# Fitting a nanobody to a basic surface on a DUF4279 protein

How can a binder grip a surface crowded with positive charge? On this DUF4279 domain-containing protein from Burkholderiales, the site mixes lysines and arginines with nonpolar patches, spread mainly over strands and loops. A partner must accommodate the charges while finding surface to bury.

Target sequence: MPALSRAIATLRFQSPDMDPDEITNALGVPPDALQRRGELIPTKGPSGSRIAKFGMWRLHAVEAVPGALNRQVAELLARLNPDVTVWAALTRKHKADLFCGWFMAESNEGEDISPHTLSELGRRGVALSLDIYAPEPDA

Starting nanobody (VHH): QVQLQESGGGLVQAGGSLRLSCAASGSSISQNAVGWYRQAPGKQREFVAISIFDWTDYAGSVKGRFTISRDNAKNTVYLQMNSLEPEDTAVYYCNVDSFNDEYWGQGTQVTVSA

Modelled complex:
């Protein structure tokens, strides 16, 4: 089974009325991106802007080529407050996941997600979300 | 990248029901916030309902009467509208928010007669 060609990993907290500063204050690290419901956000689309529909807080791991999801998760968690009771308080109020973009170059690729990684996400109430992209067609 | 097509609008008497559908194409919407907005003549577009993950929220004027749902396998969003009132008359728009951009359908007319 060929190794995963490219992976991104993003820790996300999302809920309709979330204040992203709550996450920053609890976890000790500013996000790479945030929004609050109702904010006017500039976009590159035809309208030039959008109204944010929900609160969001996102923190990115370094993209991995080839994929290295276990390392990407470890990197993210090592930067953040390790106290799982803090995480439980946040994940009780907000949906939390580790969003993994899985970009395949071959029709059959894979990577092991270790028991340690699964346990660390589970203890914190963080779901694993996979967004898997098939290889681009040659033509 | 996401194209949205609403259907299910029409004329209905007060107290009646309609189910709106919004078919998405071009990309999966399973990881996106999806919602419904409406615009009556001469008014600004207003929020009706939103679904994000397992959460739903509704405008106060429609709580208890309207239900948003989605079928990720069909890449489709629904709005069940019950106990319709003349004040619900509007063009209803489907919305998908993918953080980097948002997508709107062309709208479907709902008309509620007294």
């Amino acid at each position: 089974m060929p190794a995963l060609s490219r992976a991104i990993a993003t820790l996300r907290f999302q809920s309709p009325d979330m204040d992203p500063d709550e996450i920053t204050n609890a976890l000790g690290v500013p996000p790479d991106a945030l929004q609050r419901r109702g904010e006017l956000i500039p976009t590159k689309g035809p309208s030039g802007s959008r109204i944010a529909k929900f609160g969001m807080w996102r923190l990115h791991a370094v993209e991995a080529v080839p994929g290295a999801l276990n390392r990407q998760v470890a990197e993210l968690l090592a930067r953040l407050n390790p106290d799982v009771t803090v995480w439980a308080a946040l994940t009780r109020k907000h949906k939390a996941d580790l969003f993994c973009g899985w970009f395949m170059a071959e029709s059959n690729e894979g990577e092991d997600i270790s028991p340690h990684t699964l346990s660390e996400l589970g203890r914190r109430g963080v779901a694993l979300s996979l967004d898997i992209y098939a290889p681009e067609p040659d033509a | 990248q996401v194209q949205l097509q609403e259907s299910g609008g029409g004329l209905v008497q007060a107290g009646g029901s309609l189910r709106l559908s919004c078919a998405a194409s071009g990309s999966s919407i399973s990881q996106n916030a999806v919602g419904w907005y409406r615009q009556a003549p001469g008014k600004q577009r207003e929020f009706v309902a939103i679904s994000i993950f397992d959460w739903t929220d509704y405008a106060g004027s429609v709580k208890g009467r309207f239900t948003i749902s989605r079928d990720n396998a069909k890449n489709t969003v629904y709005l069940q509208m019950n106990s319709l009132e003349p004040e619900d008359t509007a063009v209803y728009y489907c919305n998908v928010d993918s953080f980097n951009d948002e997508y709107w359908g062309q709208g479907t007319q709902v008309t509620v007669s007294a």

All structures and binding effects here come from modelling, not experiment. Numbering is sequential along each chain, without an antibody scheme. Replacements are always in the binder, and each design is compared with the parent, the best design so far.

## 1. A33I, I52M and D57G

In the binder, A33 of CDR1 touches target F54. In CDR2, I52 contacts target P16 and F54, while D57 pairs with target R37 near the like-charged D17. Replacing all three is predicted to weaken binding greatly. The model cannot place the variant reliably, and no single replacement can be blamed.

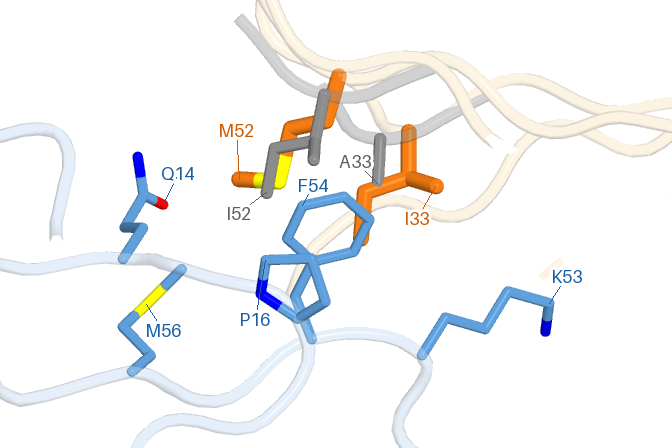
I52M and A33I near target P16, K53 and F54, with old side chains gray, new ones orange and target residues blue. Each close-up shows one of several predicted models, with close polar atoms joined by dashes; some don't hold up in repeat predictions, and the text doesn't count them.

## 2. D97K

Binder D97, in CDR3, forms a salt bridge with target R50 and lies against K53. The lysine design is far inferior by the score. No dependable pose emerges, probably because a positive charge now faces two others.

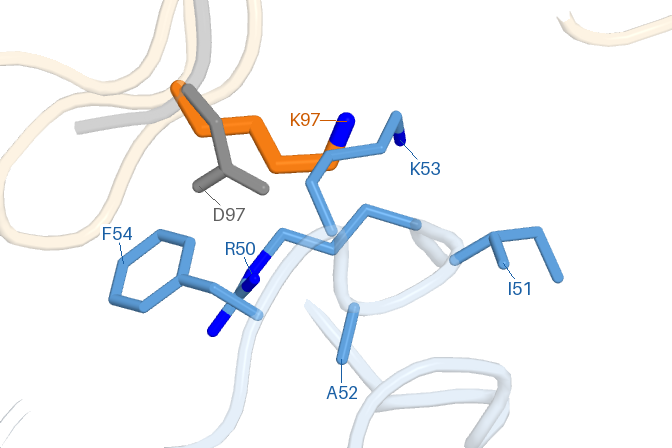
D97K, overlaid on the parent's pose, near target R50, K53 and F54.

## 3. W55D

Binder W55, in CDR2, spreads across target Q14, S15, P16, H94 and K95. With aspartate, the design underperforms severely in silico and has no trustworthy pose. A small acid presumably cannot replace the broad ring, even with a lysine nearby.

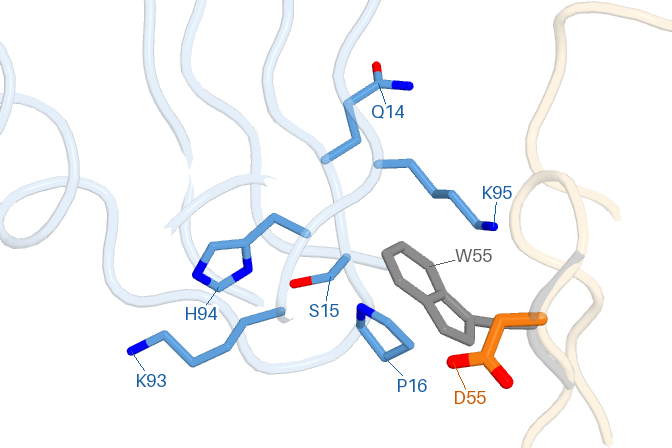
W55D, overlaid on the parent's pose, near target P16, H94 and K95.

## 4. W55E

Glutamate, one carbon longer, now replaces the same tryptophan over target Q14 to P16, H94 and K95. This is predicted to diminish binding sharply. Placement is again uncertain, suggesting that extra reach cannot make up for lost aromatic surface.

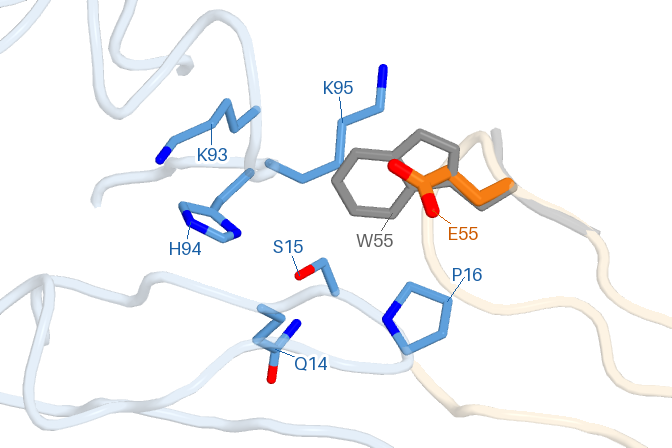
W55E, overlaid on the parent's pose, near target Q14, P16 and K95.

## 5. F53R, W55Y and E102I

Binder F53, in CDR2, rests on target Q14 and K95, sharing both with W55. E102, in CDR3, touches target R50 and pairs with K53. The triple replacement is much inferior by the score, with no reliable pose. The added positive charge, smaller ring and removed salt bridge could each contribute.

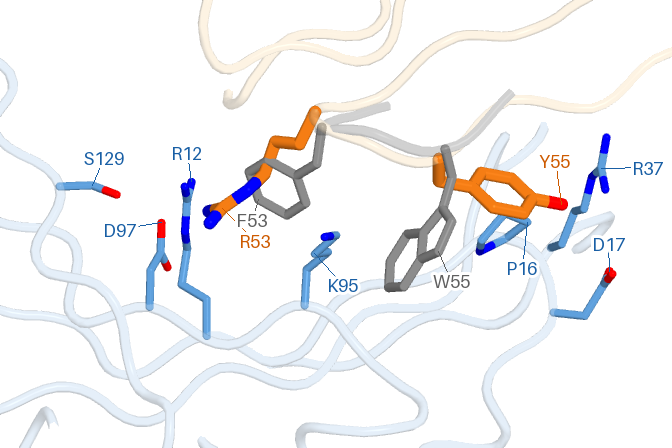
W55Y and F53R, overlaid on the parent's pose, near target R12, P16 and K95.

## 6. F53E

Here only binder F53 changes, exchanging its ring on target Q14 and K95 for an acid. Predicted binding weakens greatly, and the model finds no convincing arrangement. The ring's packing seems to matter more than a possible pairing with lysine.

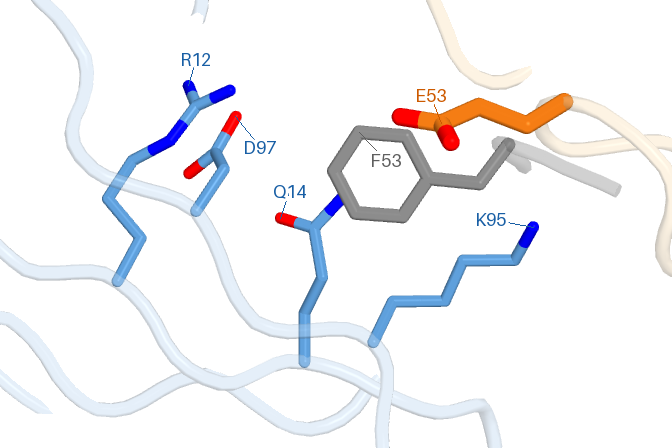
F53E near target R12, Q14 and K95.

## 7. D101N

Binder D101, in CDR3, touches target G45. The asparagine design is level with the parent by the score and is not kept. N101 makes no lasting contact, while binder D97 gains a salt bridge to target K53 and W55 loses target H94. Position 101 appears peripheral.

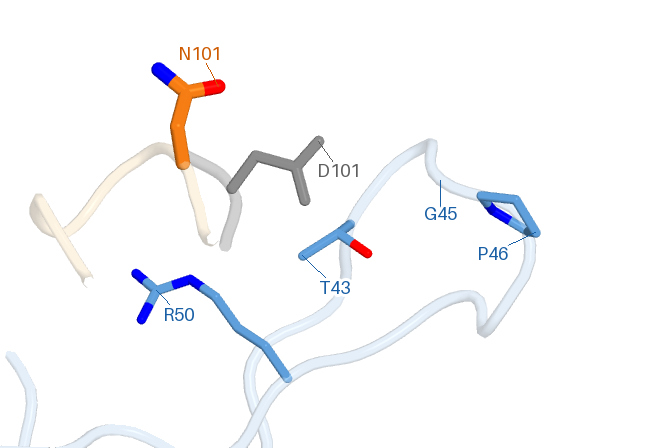
D101N near target G45, P46 and R50.

## 8. I50Y

Binder I50, in CDR2, leans on target K53. With tyrosine, the design underperforms in silico. Y50 only grazes target P16, R37 and K53, and binder W55 loses target H94. The larger ring may fit poorly in this setting.

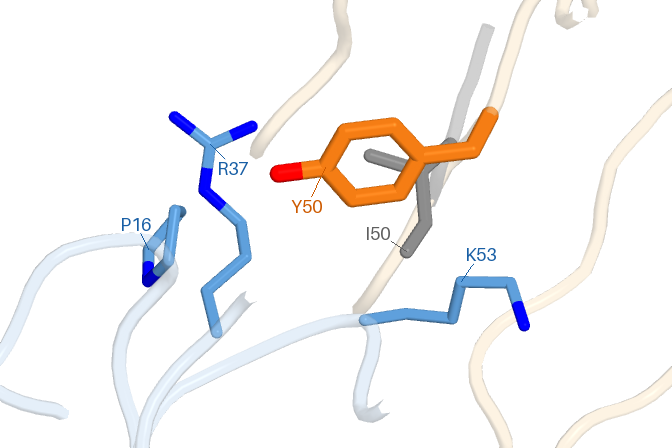
I50Y near target P16, R37 and K53.

## 9. Q31W

Binder Q31, in CDR1, hydrogen-bonds to target R12. Tryptophan is predicted to strengthen binding, and this design becomes the parent. W31 lies against target F99, S129 and D131, while binder D97 gains a salt bridge to target K53. Covering this strand surface probably outweighs the lost hydrogen bond.

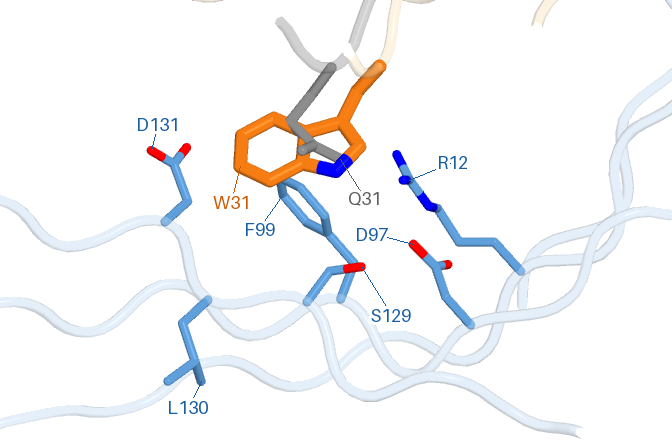
Q31W near target R12, F99, S129 and D131.

## 10. A33Y, I50Y and N100D

Binder A33 touches target F54, I50 contacts target K53, and N100, in CDR3, brushes target T43 and R50. The combination is superior by the score, so all three replacements carry forward.

Y33 covers target K53 and F54, Y50 rests on target P16, and D100 pairs with target R58. Binder D54 and D57 lose their salt bridges to target K95 and R37, respectively. The new packing and charge pair may compensate, but credit cannot be divided. Since I50Y alone underperformed in an earlier parent, it may either depend on context or remain a cost.

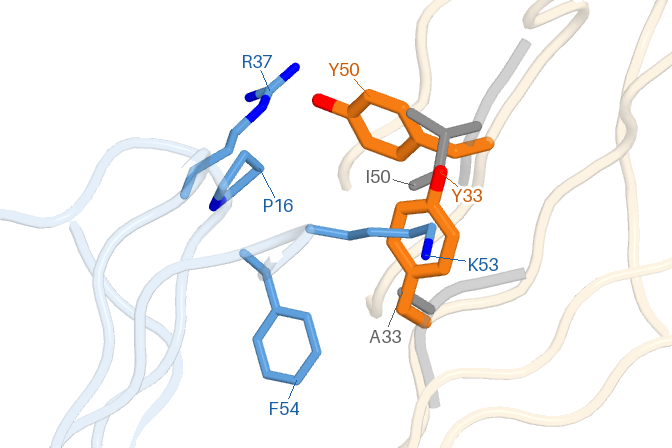
A33Y and I50Y near target P16, K53 and F54.

## 11. W31H, F99Q and D100Q

Binder W31 covers target F99 and S129 to D131, hydrogen-bonding to S129. The binder's own F99, in CDR3, contacts target A33, L34, Q35, M56 and R58, with a backbone hydrogen bond to R50. Binder D100 pairs with target R58. Together, the replacements are predicted to diminish binding greatly.

H31 and Q100 make only glancing contacts. Q99 hydrogen-bonds to target Q14 and touches F54 and M56. Losing two aromatic patches and a salt bridge likely explains the drop, in unknown shares.

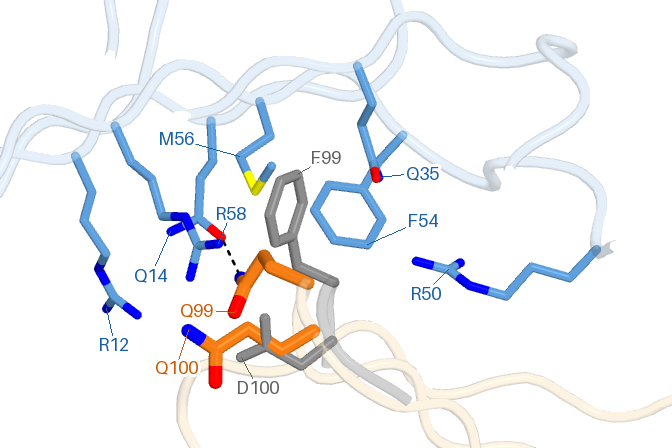
F99Q and D100Q near target Q14, M56 and R58.

## 12. Y33R

Binder Y33 lies across target K53 and F54. The arginine design is far inferior by the score. R33 keeps both contacts but brings its charge close to target R37, making repulsion a likely cause. Binder W31 also loses target L130, and framework Y37 loses target K53.

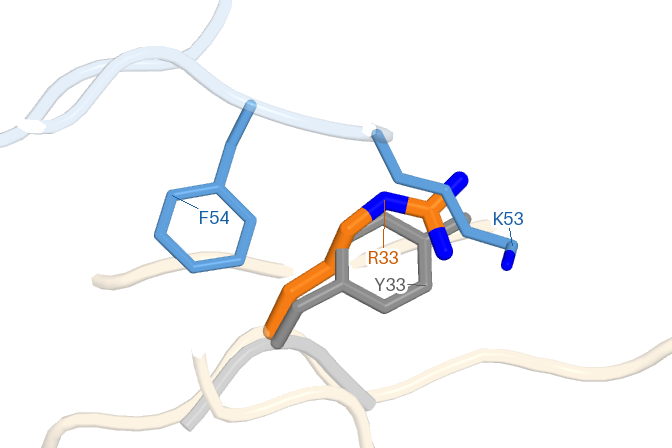
Y33R beside target K53 and F54.

## 13. D97A

Binder D97 now pairs with target R50 and K53 and touches F54. Alanine leaves predicted binding essentially unchanged, and the parent stays. A97 contacts target K53, which gains hydrogen bonds from binder Y37 and N95, perhaps offsetting the lost salt bridges. Read alongside D97K, this suggests that avoiding positive charge matters more here than supplying an acid.

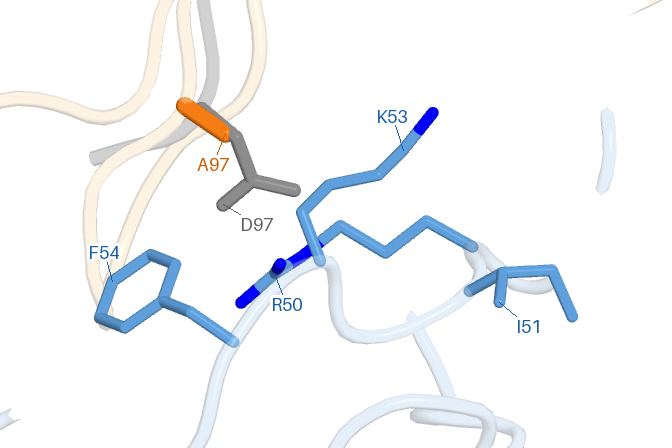
D97A near target R50, K53 and F54.

## 14. N95W

Binder N95, in CDR3, sits against target K53. With tryptophan, the design underperforms badly in silico and cannot be placed reliably. The bulky ring may crowd the space that receives the lysine.

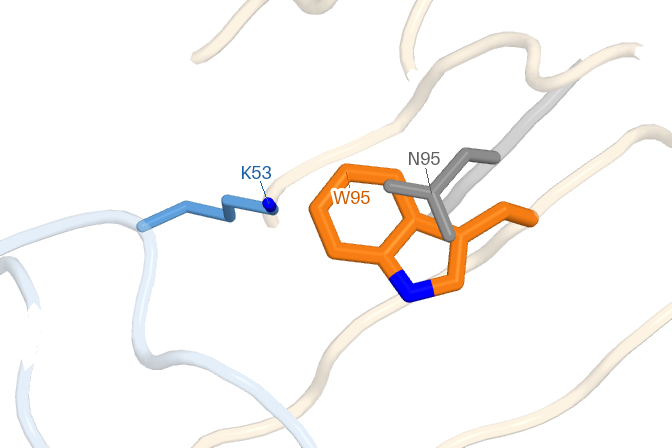
N95W beside target K53.

## 15. W31Y

Tyrosine replaces binder W31, which covers target F99 and S129 to D131 and hydrogen-bonds to S129. The replacement is predicted to weaken binding. Y31 holds no consistent contact, so the patch seems to need tryptophan's particular size and shape.

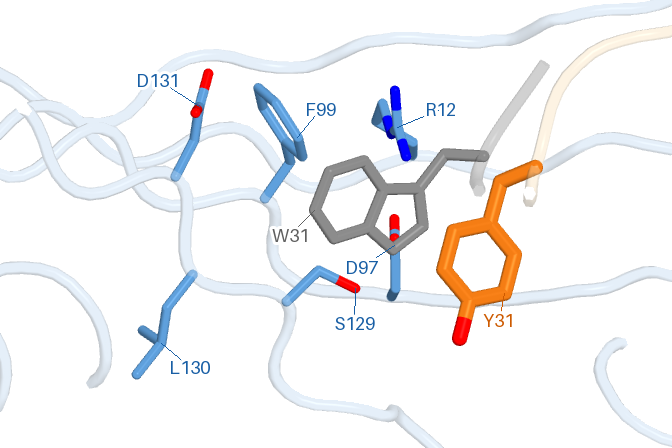
W31Y near target F99, S129, L130 and D131.

## 16. I52F

Binder I52 touches target P16 and F54. Phenylalanine is predicted to boost binding, and this design becomes the parent. F52 keeps both contacts and adds target Q14 and S15, probably filling the space more completely. Binder D54 regains its salt bridge to target K95, and binder F99 reaches target F54.

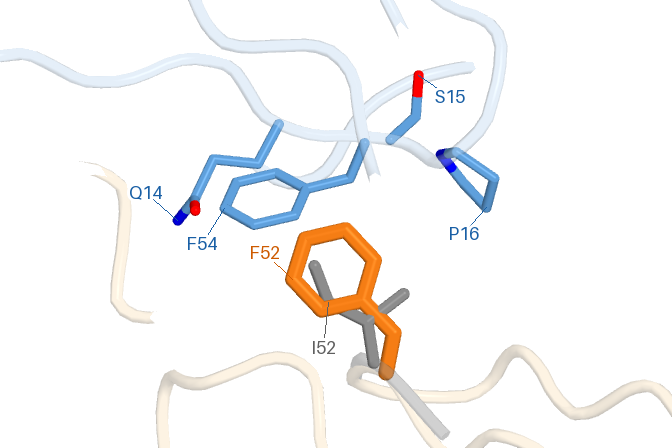
I52F near target Q14, S15, P16 and F54.

## 17. F99Y

Binder F99 contacts target A33 to Q35, F54, M56 and R58, and its backbone bonds to R50. Tyrosine performs about equally in silico and is not adopted. Y99 loses target L34 and F54 but keeps the rest, while binder S98 gains a backbone hydrogen bond to target R58. Either ring seems to serve.

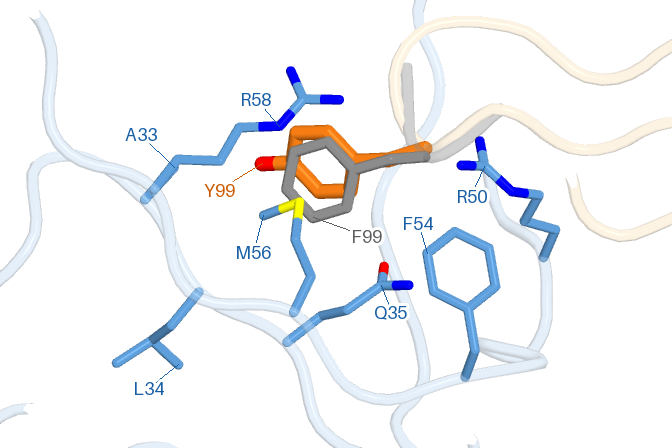
F99Y near target Q35, R50, M56 and R58.

## 18. F52D

Binder F52 spans target Q14 to P16 and F54. Aspartate is predicted to diminish binding severely, and no credible pose remains. A short, charged group presumably suits the proline and phenylalanine rings poorly.

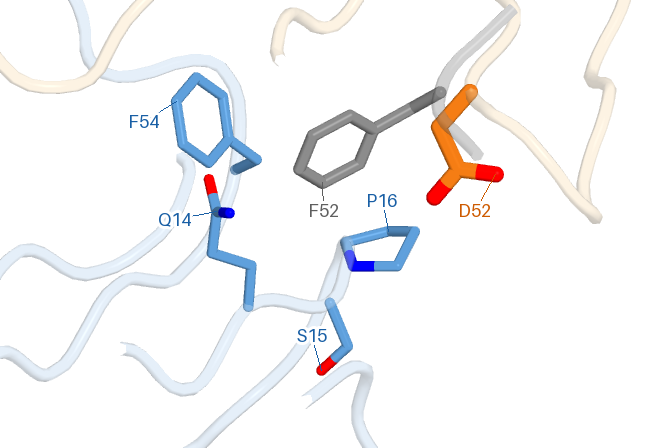
F52D, overlaid on the parent's pose, near target Q14, P16 and F54.

## What this target wants

Design 16 is the best overall, carrying Q31W, A33Y, I50Y, I52F and N100D. It is far superior to the start by the score, and its interface is modelled with confidence.

Final sequence: QVQLQESGGGLVQAGGSLRLSCAASGSSISWNYVGWYRQAPGKQREFVAYSFFDWTDYAGSVKGRFTISRDNAKNTVYLQMNSLEPEDTAVYYCNVDSFDDEYWGQGTQVTVSA

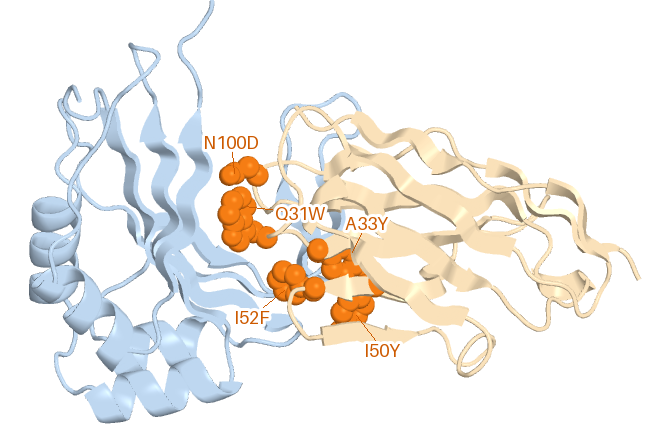
The final complex, with the target pale blue, the binder pale orange and side chains that differ from the start as orange spheres.

The predictions favor broad aromatic contacts. Binder position 31 prefers tryptophan against target F99 and S129 to D131. In CDR2, F52, F53 and W55 together cover target Q14 to P16, F54, H94 and K95. Binder position 99 accepts phenylalanine or tyrosine against target M56 and R58. Binder Y33 and Y50 add packing, though their benefit is seen only in combination with N100D.

Acids complement this packing: binder D54 pairs with target K95, D100 with R58, and both D97 and E102 with K53. Their individual value is less certain, since alanine serves equally well at 97.

The predictions argue against positive charge at binder positions 33 and 97, tryptophan's bulk at 95, and acids in place of the rings at 52, 53 and 55. Even on this basic surface, they favor negative charge only where it leaves the aromatic packing intact.